User: The target is a bacterial AraC family transcriptional regulator.

Target sequence: MSAQQRRHSVDVITQEESMLDAKEIISTRAKPSAVIRMTIAREMMPELFGPALEEIFDQLRTQGVISSGPAYAYHLRMDPEVFDFEAGVTVASPVTPAGRVEAGELPAHSQVARATYTGPYEGLGPAWGEFDGWVKEEGHTPEESLWEVYISGPESSTDPSTWRTDLYRPLKDS

Starting minibinder: MLFFLDDDDEKKLELAILMAIIAIFATYNGYFEKYYRDNGGDDDDDEEAKEISAEMQEEMKKLRKRVLEILEE

Predicted structure:
Amino acid sequence: MSAQQRRHSVDVITQEESMLDAKEIISTRAKPSAVIRMTIAREMMPELFGPALEEIFDQLRTQGVISSGPAYAYHLRMDPEVFDFEAGVTVASPVTPAGRVEAGELPAHSQVARATYTGPYEGLGPAWGEFDGWVKEEGHTPEESLWEVYISGPESSTDPSTWRTDLYRPLKDS
Amino acid sequence: MLFFLDDDDEKKLELAILMAIIAIFATYNGYFEKYYRDNGGDDDDDEEAKEISAEMQEEMKKLRKRVLEILEE
């Protein structure tokens, strides 16, 4: 057995290890959300994002609107210098617009690739790389947008290996 | 089910906010590290990518430290 055998010895597995579970292509319906749309310079993210999420949750509390799902970040496009996205929380009933918070939605898509990443957030970059690779293998072309839904994190468990993030990539029609 | 999560609700909100920020930086850092590598062809592009990555990594480190502090409270 050669040096290549150390990889195959680890491979008590019969297929390649993947960072992702539940890879599939689905349709999604619009979900009412409380949103703040932001187009901010990259260096401003640390100062501006937290207050935006706090503003959303403050409005949900003030208005008595019940969240119906986890927070998400919907990126309209990926740009190296600009974060161009909506911060959002799905809701059981529409908010009344106040301040920066709007009664928006997590948009509907007729064709979306989705997968679940379980693990610490440092692995999200590599997970997206694997995910985009899978999308191409399936013969699809992604749109510019993508979104993440933060299913569970440190608020639910102190063990990062249990944290879950759902990844979504809208697809162009074939 | 229990109705009251007093101090835990405030901690959960702060943790959710911090982790969303960390997750966004991690996604951008990984996405654009690959983008600059694939599209960069000279040393100026590589140096810019290193500076961007280093800035994001330092910010993520501060946020992670805050998360750990909250979890120990």
């Amino acid at each position: 057995m050669s040096a290549q055998q150390r990889r195959h010895s680890v491979d008590v597995i019969t297929q390649e290890e993947s960072m992702l579970d539940a890879k599939e292509i689905i349709s999604t319906r619009a979900k009412p959300s409380a949103v703040i749309r932001m187009t901010i310079a990259r260096e401003m993210m640390p100062e501006l994002f937290g207050p935006a999420l706090e503003e959303i949750f403050d409005q949900l509390r003030t208005q008595g609107v019940i969240s119906s799902g986890p927070a998400y970040a919907y990126h309209l496009r990926m740009d190296p210098e600009v974060f161009d996205f909506e911060a959002g929380v799905t809701v059981a009933s529409p908010v009344t617009p106040a301040g920066r918070v709007e009664a928006g939605e997590l948009p509907a898509h007729s064709q979306v690739a989705r997968a679940t990443y379980t693990g610490p957030y440092e692995g999200l970059g590599p997970a997206w790389g694997e995910f985009d690779g899978w999308v191409k293998e399936e013969g699809h072309t992604p749109e510019e947008s993508l979104w993440e839904v933060y299913i569970s994190g440190p608020e639910s468990s102190t063990d990062p290996s249990t944290w879950r993030t759902d990844l979504y990539r809208p697809l162009k029609d074939s | 089910m229990l109705f009251f999560l007093d101090d835990d609700d405030e901690k959960k909100l702060e943790l959710a906010i911090l982790m969303a920020i960390i997750a966004i930086f991690a996604t951008y850092n990984g996405y654009f590290e690959k983008y600059y590598r694939d599209n960069g062809g000279d040393d100026d592009d590589d140096e810019e990518a290193k500076e961007i990555s280093a800035e994001m990594q330092e910010e993520m480190k501060k946020l992670r430290k805050r998360v750990l502090e909250i979890l120990e409270e």

Every structure and binding effect discussed here is computed, not measured in a laboratory.

What happens if the binder changes Y to F at position 28, E to R at 59 and R to S at 64?

Advisor: This variant is predicted to diminish binding. Without its hydroxyl, F28 in helix 1 cannot hydrogen-bond to target H75, and it loses target M78 too. In helix 2, S64 trades a salt bridge with target E122 for a hydrogen bond, while position 59 stays peripheral. Either lost interaction could matter.

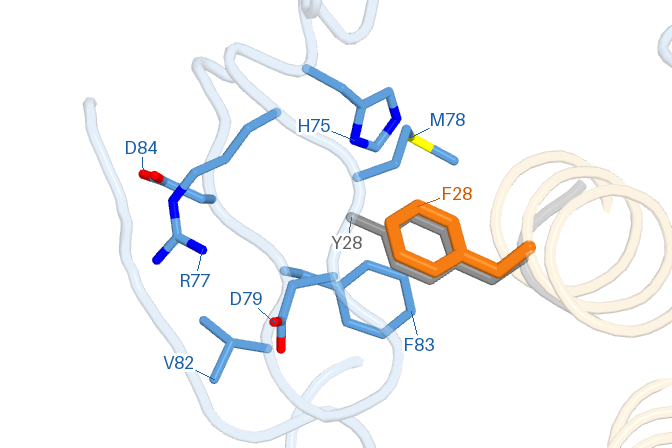
Y to F at position 28, with the old side chain gray, the new one orange and target residues, including H75, M78 and F83, blue. The close-ups each come from a single predicted structure, whose polar contacts are dashed; a bond that most other predictions lack is treated as absent in the text.

User: What about I to L at 17, V to P at 67 and L to I at 71?

Advisor: The predicted loss is large, with no reliable pose. In the reference, I17 lies against target G50, L53 and E54, while V67 and L71 meet target P154. Proline may disrupt helix 2, but its effect is not isolated.

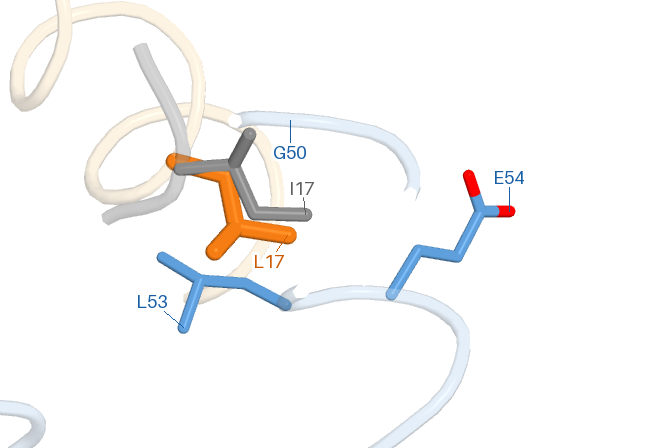
I to L at position 17, beside target G50, L53 and E54.

User: And E to I at 59 alone?

Advisor: Predicted binding is essentially unchanged. Both side chains only graze target P46, so charge here seems unimportant.

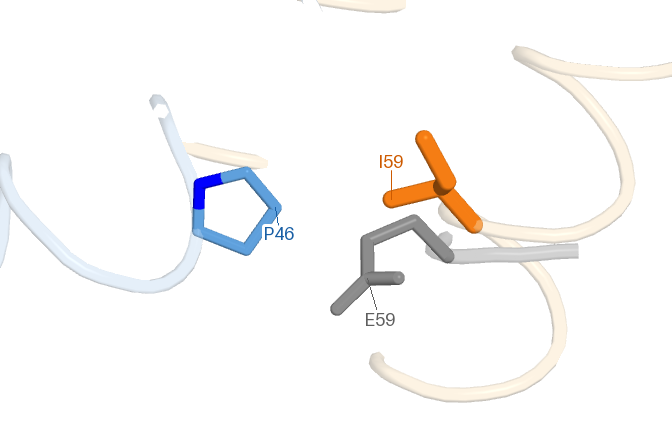
E to I at position 59, near target P46.

User: How about I to S at 24, T to W at 27 and Y to W at 31?

Advisor: These are predicted to diminish binding sharply, and the pose is uncertain. In the reference, I24 contacts target M45, F49 and A73, T27 hydrogen-bonds to target E148, and Y31 touches target M78. Serine may leave a hydrophobic site unfilled, and the tryptophans may crowd it.

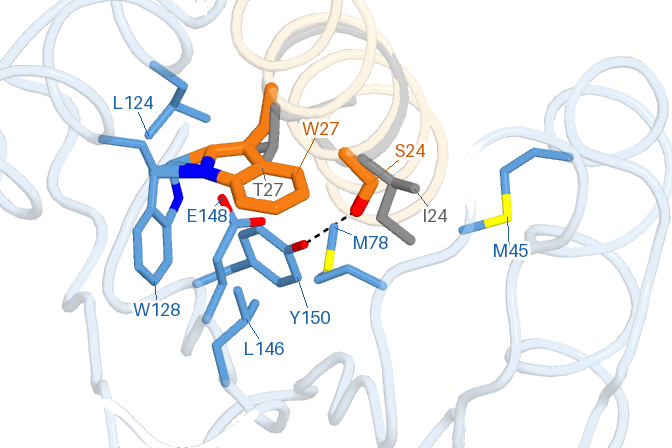
T to W at 27 and I to S at 24, with target M45, W128 and E148.

User: What of I to N at 21, I to W at 52 and E to S at 55?

Advisor: The prediction holds level. N21 still meets target F49, and W52 still meets target R42. S55 gives up a salt bridge to that arginine, which is apparently dispensable or compensated.

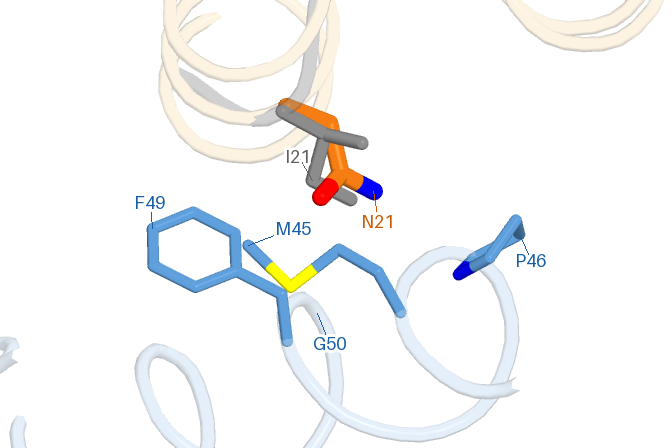
I to N at position 21, beside target P46 and F49.

User: Next, L to M at 13, A to P at 16 and Y to H at 36?

Advisor: That gives a predicted loss. M13 stays against target F57, but positions 16 and 36 lose faint contacts with target E155 and P80. Proline lacks the backbone NH that helices rely on, so it may distort helix 1.

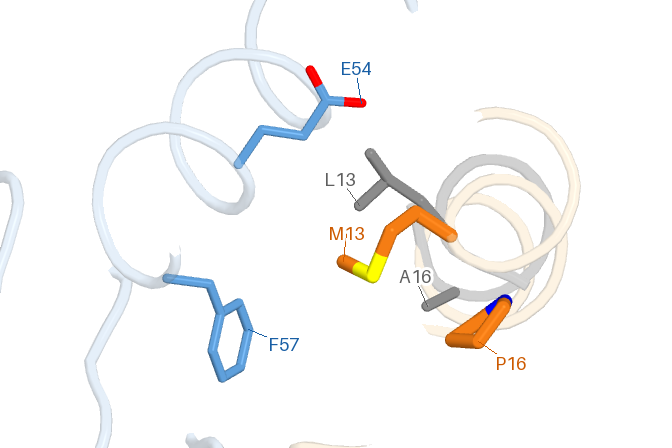
L to M at 13 and A to P at 16 near target E54 and F57, with the old binder overlaid on the new pose.

User: And L to V at 15, Y to I at 31 and E to T at 55?

Advisor: Binding is predicted to diminish. The shorter V15 no longer reaches target P154 and E155, a plausible cause. I31 keeps target M78 and adds W128, while T55 touches target R42 without a salt bridge.

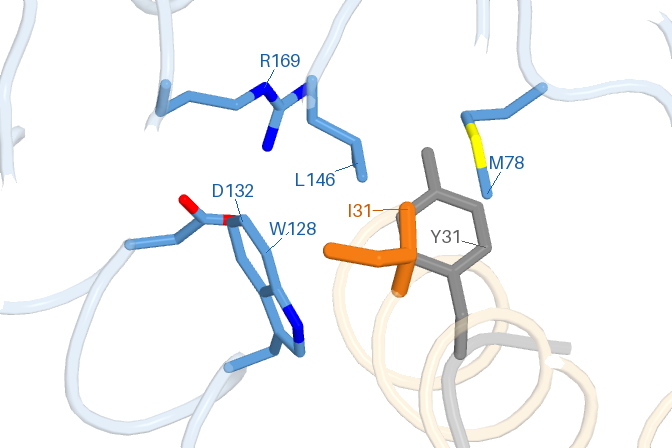
Y to I at position 31, with target M78 and W128.

User: What about M to L at 19, Y to I at 36 and M to W at 56?

Advisor: The result is a predicted loss, which the contacts do little to explain. L19 retains target Y121, P154 and W163, and W56 adds target P80 to R42. I36 loses just a glancing touch on P80.

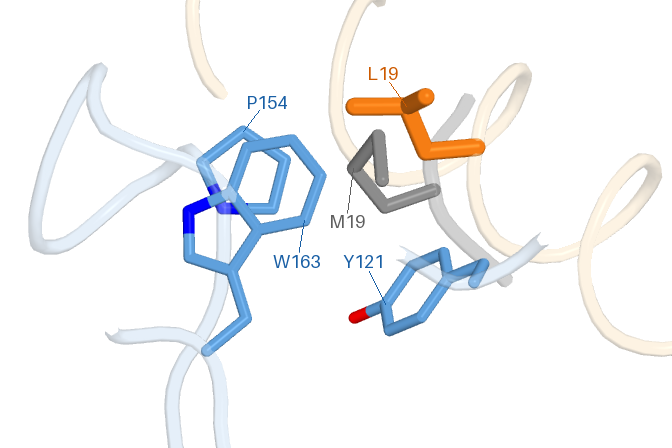
M to L at position 19, among target Y121, P154 and W163.

User: How do T to A at 27, Y to N at 31 and K to Q at 34 fare?

Advisor: There is no appreciable predicted change. A27 stays against target W128 and E148 but loses the hydrogen bond to E148. N31 forms one with target R169, perhaps compensating, and Q34 only brushes target K136.

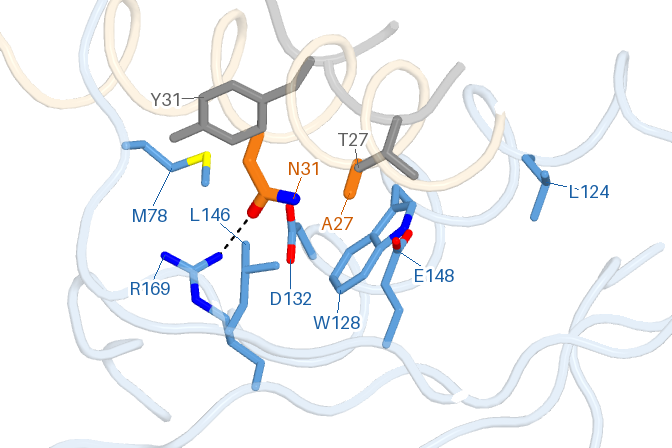
T to A at 27 and Y to N at 31, with target W128, E148 and R169.

User: And M to E at 19 alone?

Advisor: This is predicted to boost binding greatly, and it becomes the reference. Like methionine, E19 lies against target Y121, P154 and W163. Binder I22 and A26 gain contact with target E122, while binder K12 and L13 loosen their hold, suggesting that helix 1 settles differently. The contacts don't explain the gain's size, especially as E19 sits near the like-charged E122.

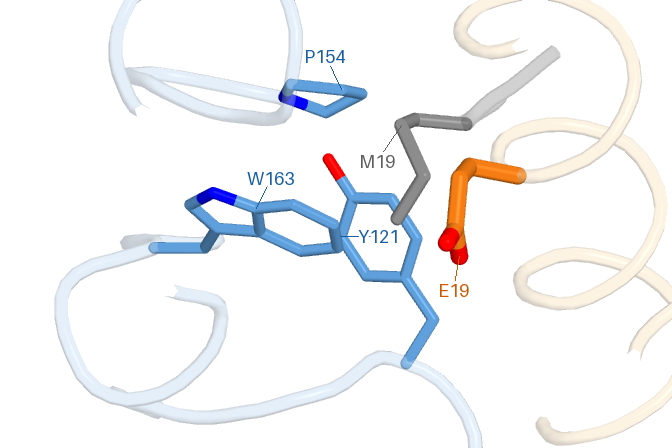
M to E at position 19, among target Y121, P154 and W163.

User: From there, A to P at 20, F to I at 25 and A to S at 26?

Advisor: A large predicted loss follows, without a trustworthy pose. In the reference, A20 touches target F49, F25 covers target M45, P46 and F83, and A26 meets target E122. A mid-helix proline or the missing aromatic ring could be responsible.

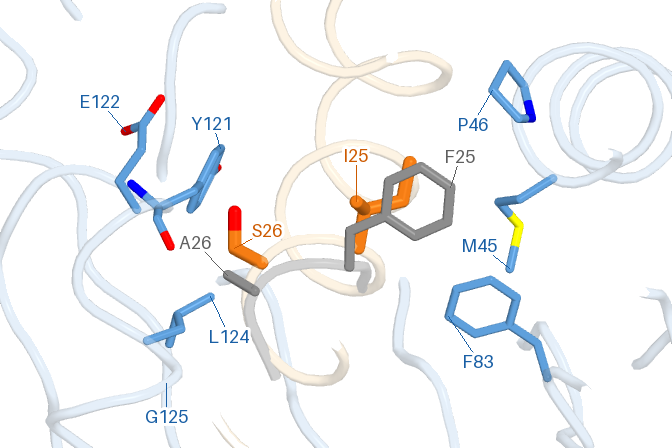
A to S at 26 and F to I at 25, with target M45, F83 and E122.

User: What about L to H at 13, E to W at 19 and R to K at 64?

Advisor: Together they are predicted to diminish binding. H13 gains a hydrogen bond to target E54, and W19 adds target G153. K64, however, leaves the salt bridge with target E122 and hydrogen-bonds to target Y121. Losing that bridge or the glutamate at 19 may outweigh the additions.

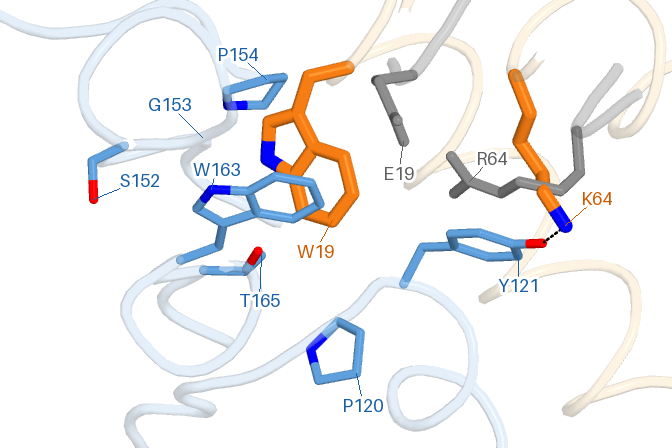
E to W at 19 and R to K at 64, with target Y121, P154 and W163.

User: And R to N at 64 alone?

Advisor: The predicted loss is large. Short, neutral asparagine scarcely reaches target E122, so the salt bridge disappears, and binder I22 also loses that residue. Arginine's length and positive charge appear to anchor this spot.

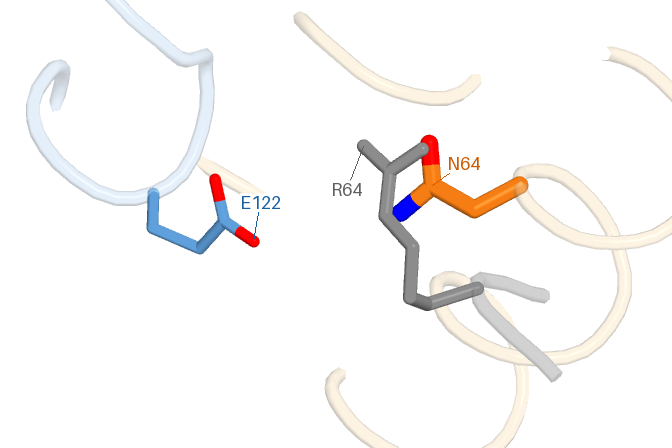
R to N at position 64, near target E122.

User: How about M to S at 1, A to F at 16 and M to I at 60?

Advisor: This is a predicted gain and becomes the reference. Where A16 only grazed target P154, the ring of F16 contacts target L53, A71, Y150 and P154. I60 newly reaches target E122, while the terminal S1 lets go of target F57. Filling a largely hydrophobic site at 16 is a plausible reason, though the substitutions share the credit.

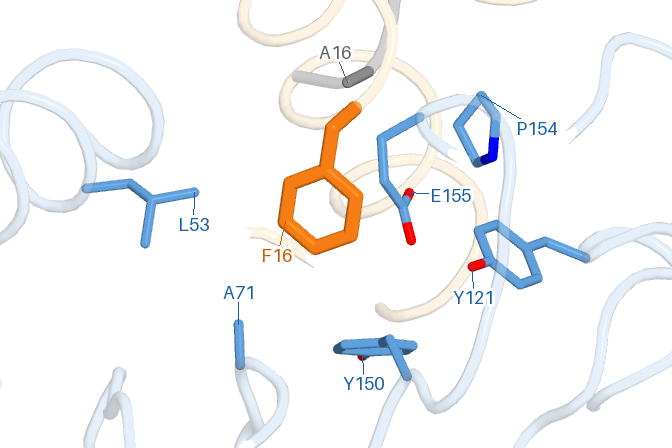
A to F at position 16, among target L53, A71, Y150 and P154.

User: Then F to Y at 3, E to R at 19 and A to M at 23?

Advisor: Predicted binding diminishes. R19 hydrogen-bonds to target T165 and the backbone of target S152 and R164, but leaves W163. M23 adds target L124, and Y3, in a loop, drifts from target S67. Binder I22 and A26 lose target E122, so the larger side chains may displace helix 1.

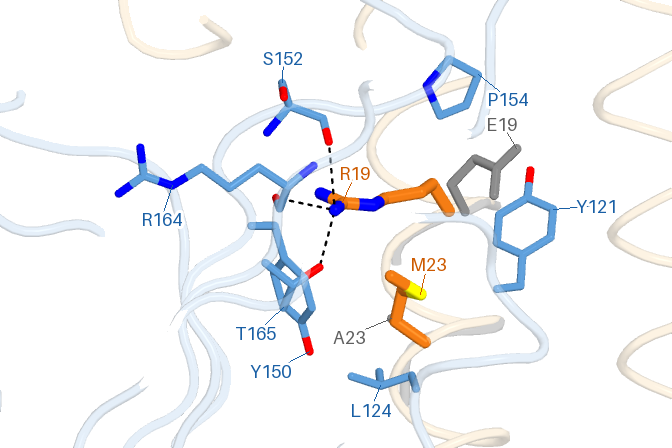
E to R at 19 and A to M at 23, with target Y121, Y150 and T165.

User: What about A to S at 26, S to L at 53 and M to F at 56?

Advisor: These are predicted to boost binding, giving a new reference. S26 keeps target E122, and its hydroxyl adds a hydrogen bond to the backbone of target Y121. F56 spans target R42 and P80, where methionine met only R42. L53 makes no lasting target contact. No substitution is isolated, but serine at 26 now seems an unlikely cause of the earlier loss.

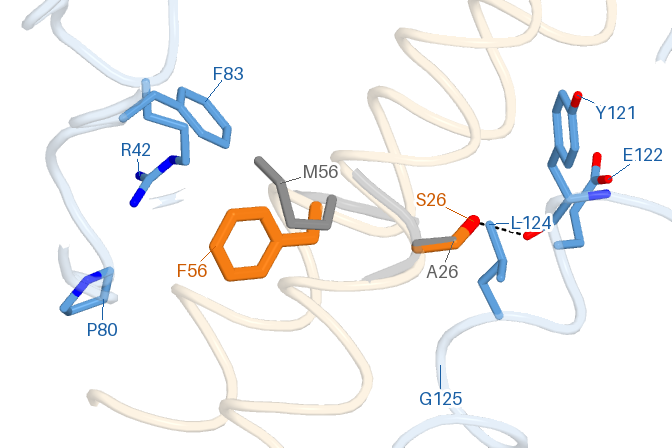
A to S at 26 and M to F at 56, with target R42, P80 and Y121.

User: And A to D at 54?

Advisor: Predicted binding stays about the same, so the reference stands. Neither side chain engages the target.

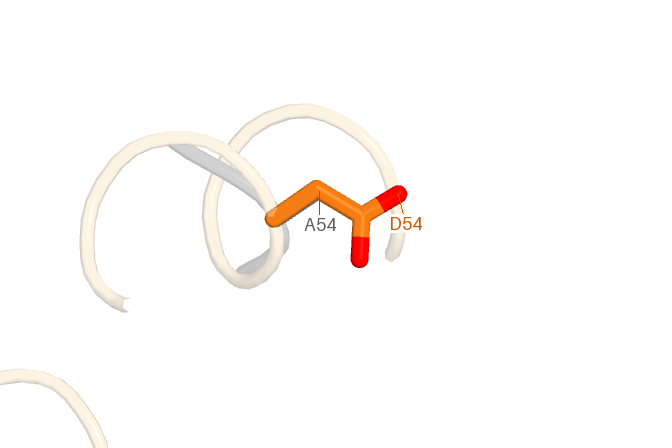
A to D at position 54, with no target residue close enough to draw.

User: Which design comes out best, and what does this target want?

Advisor: The best carries S1, F16, E19, S26, L53, F56 and I60. It shows a large predicted gain over the start, with a confidently modelled interface.

Final sequence: SLFFLDDDDEKKLELFILEAIIAIFSTYNGYFEKYYRDNGGDDDDDEEAKEILAEFQEEIKKLRKRVLEILEE

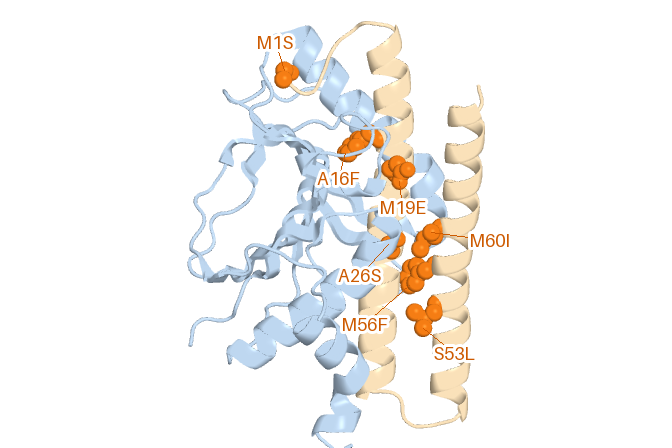
The final complex, with the target pale blue, the binder pale orange and side chains that differ from the start as orange spheres.

The predictions favor an unbroken helix 1, with hydrophobic F16, I17, I24 and F25 covering the target surface around M45, F49, L53 and F83. They favor small residues at 20 and 23, and hydroxyls at 26 and 28 for the target's Y121 backbone and H75. Helix 2 contributes F56 beside target R42 and P80, and I60 beside target E122. These preferences come from combined substitutions or modelled contacts, so they are tentative.

The clearest preferences, each isolated by a variant, are glutamate over methionine at 19, against target Y121, P154 and W163, and arginine over asparagine at 64, paired with target E122. Positions 54 and 59 tolerate the substitutions tried. The predictions argue against prolines within the helices, giving up the salt bridge at 64, and assuming that extra bulk or extra contacts make a better binder.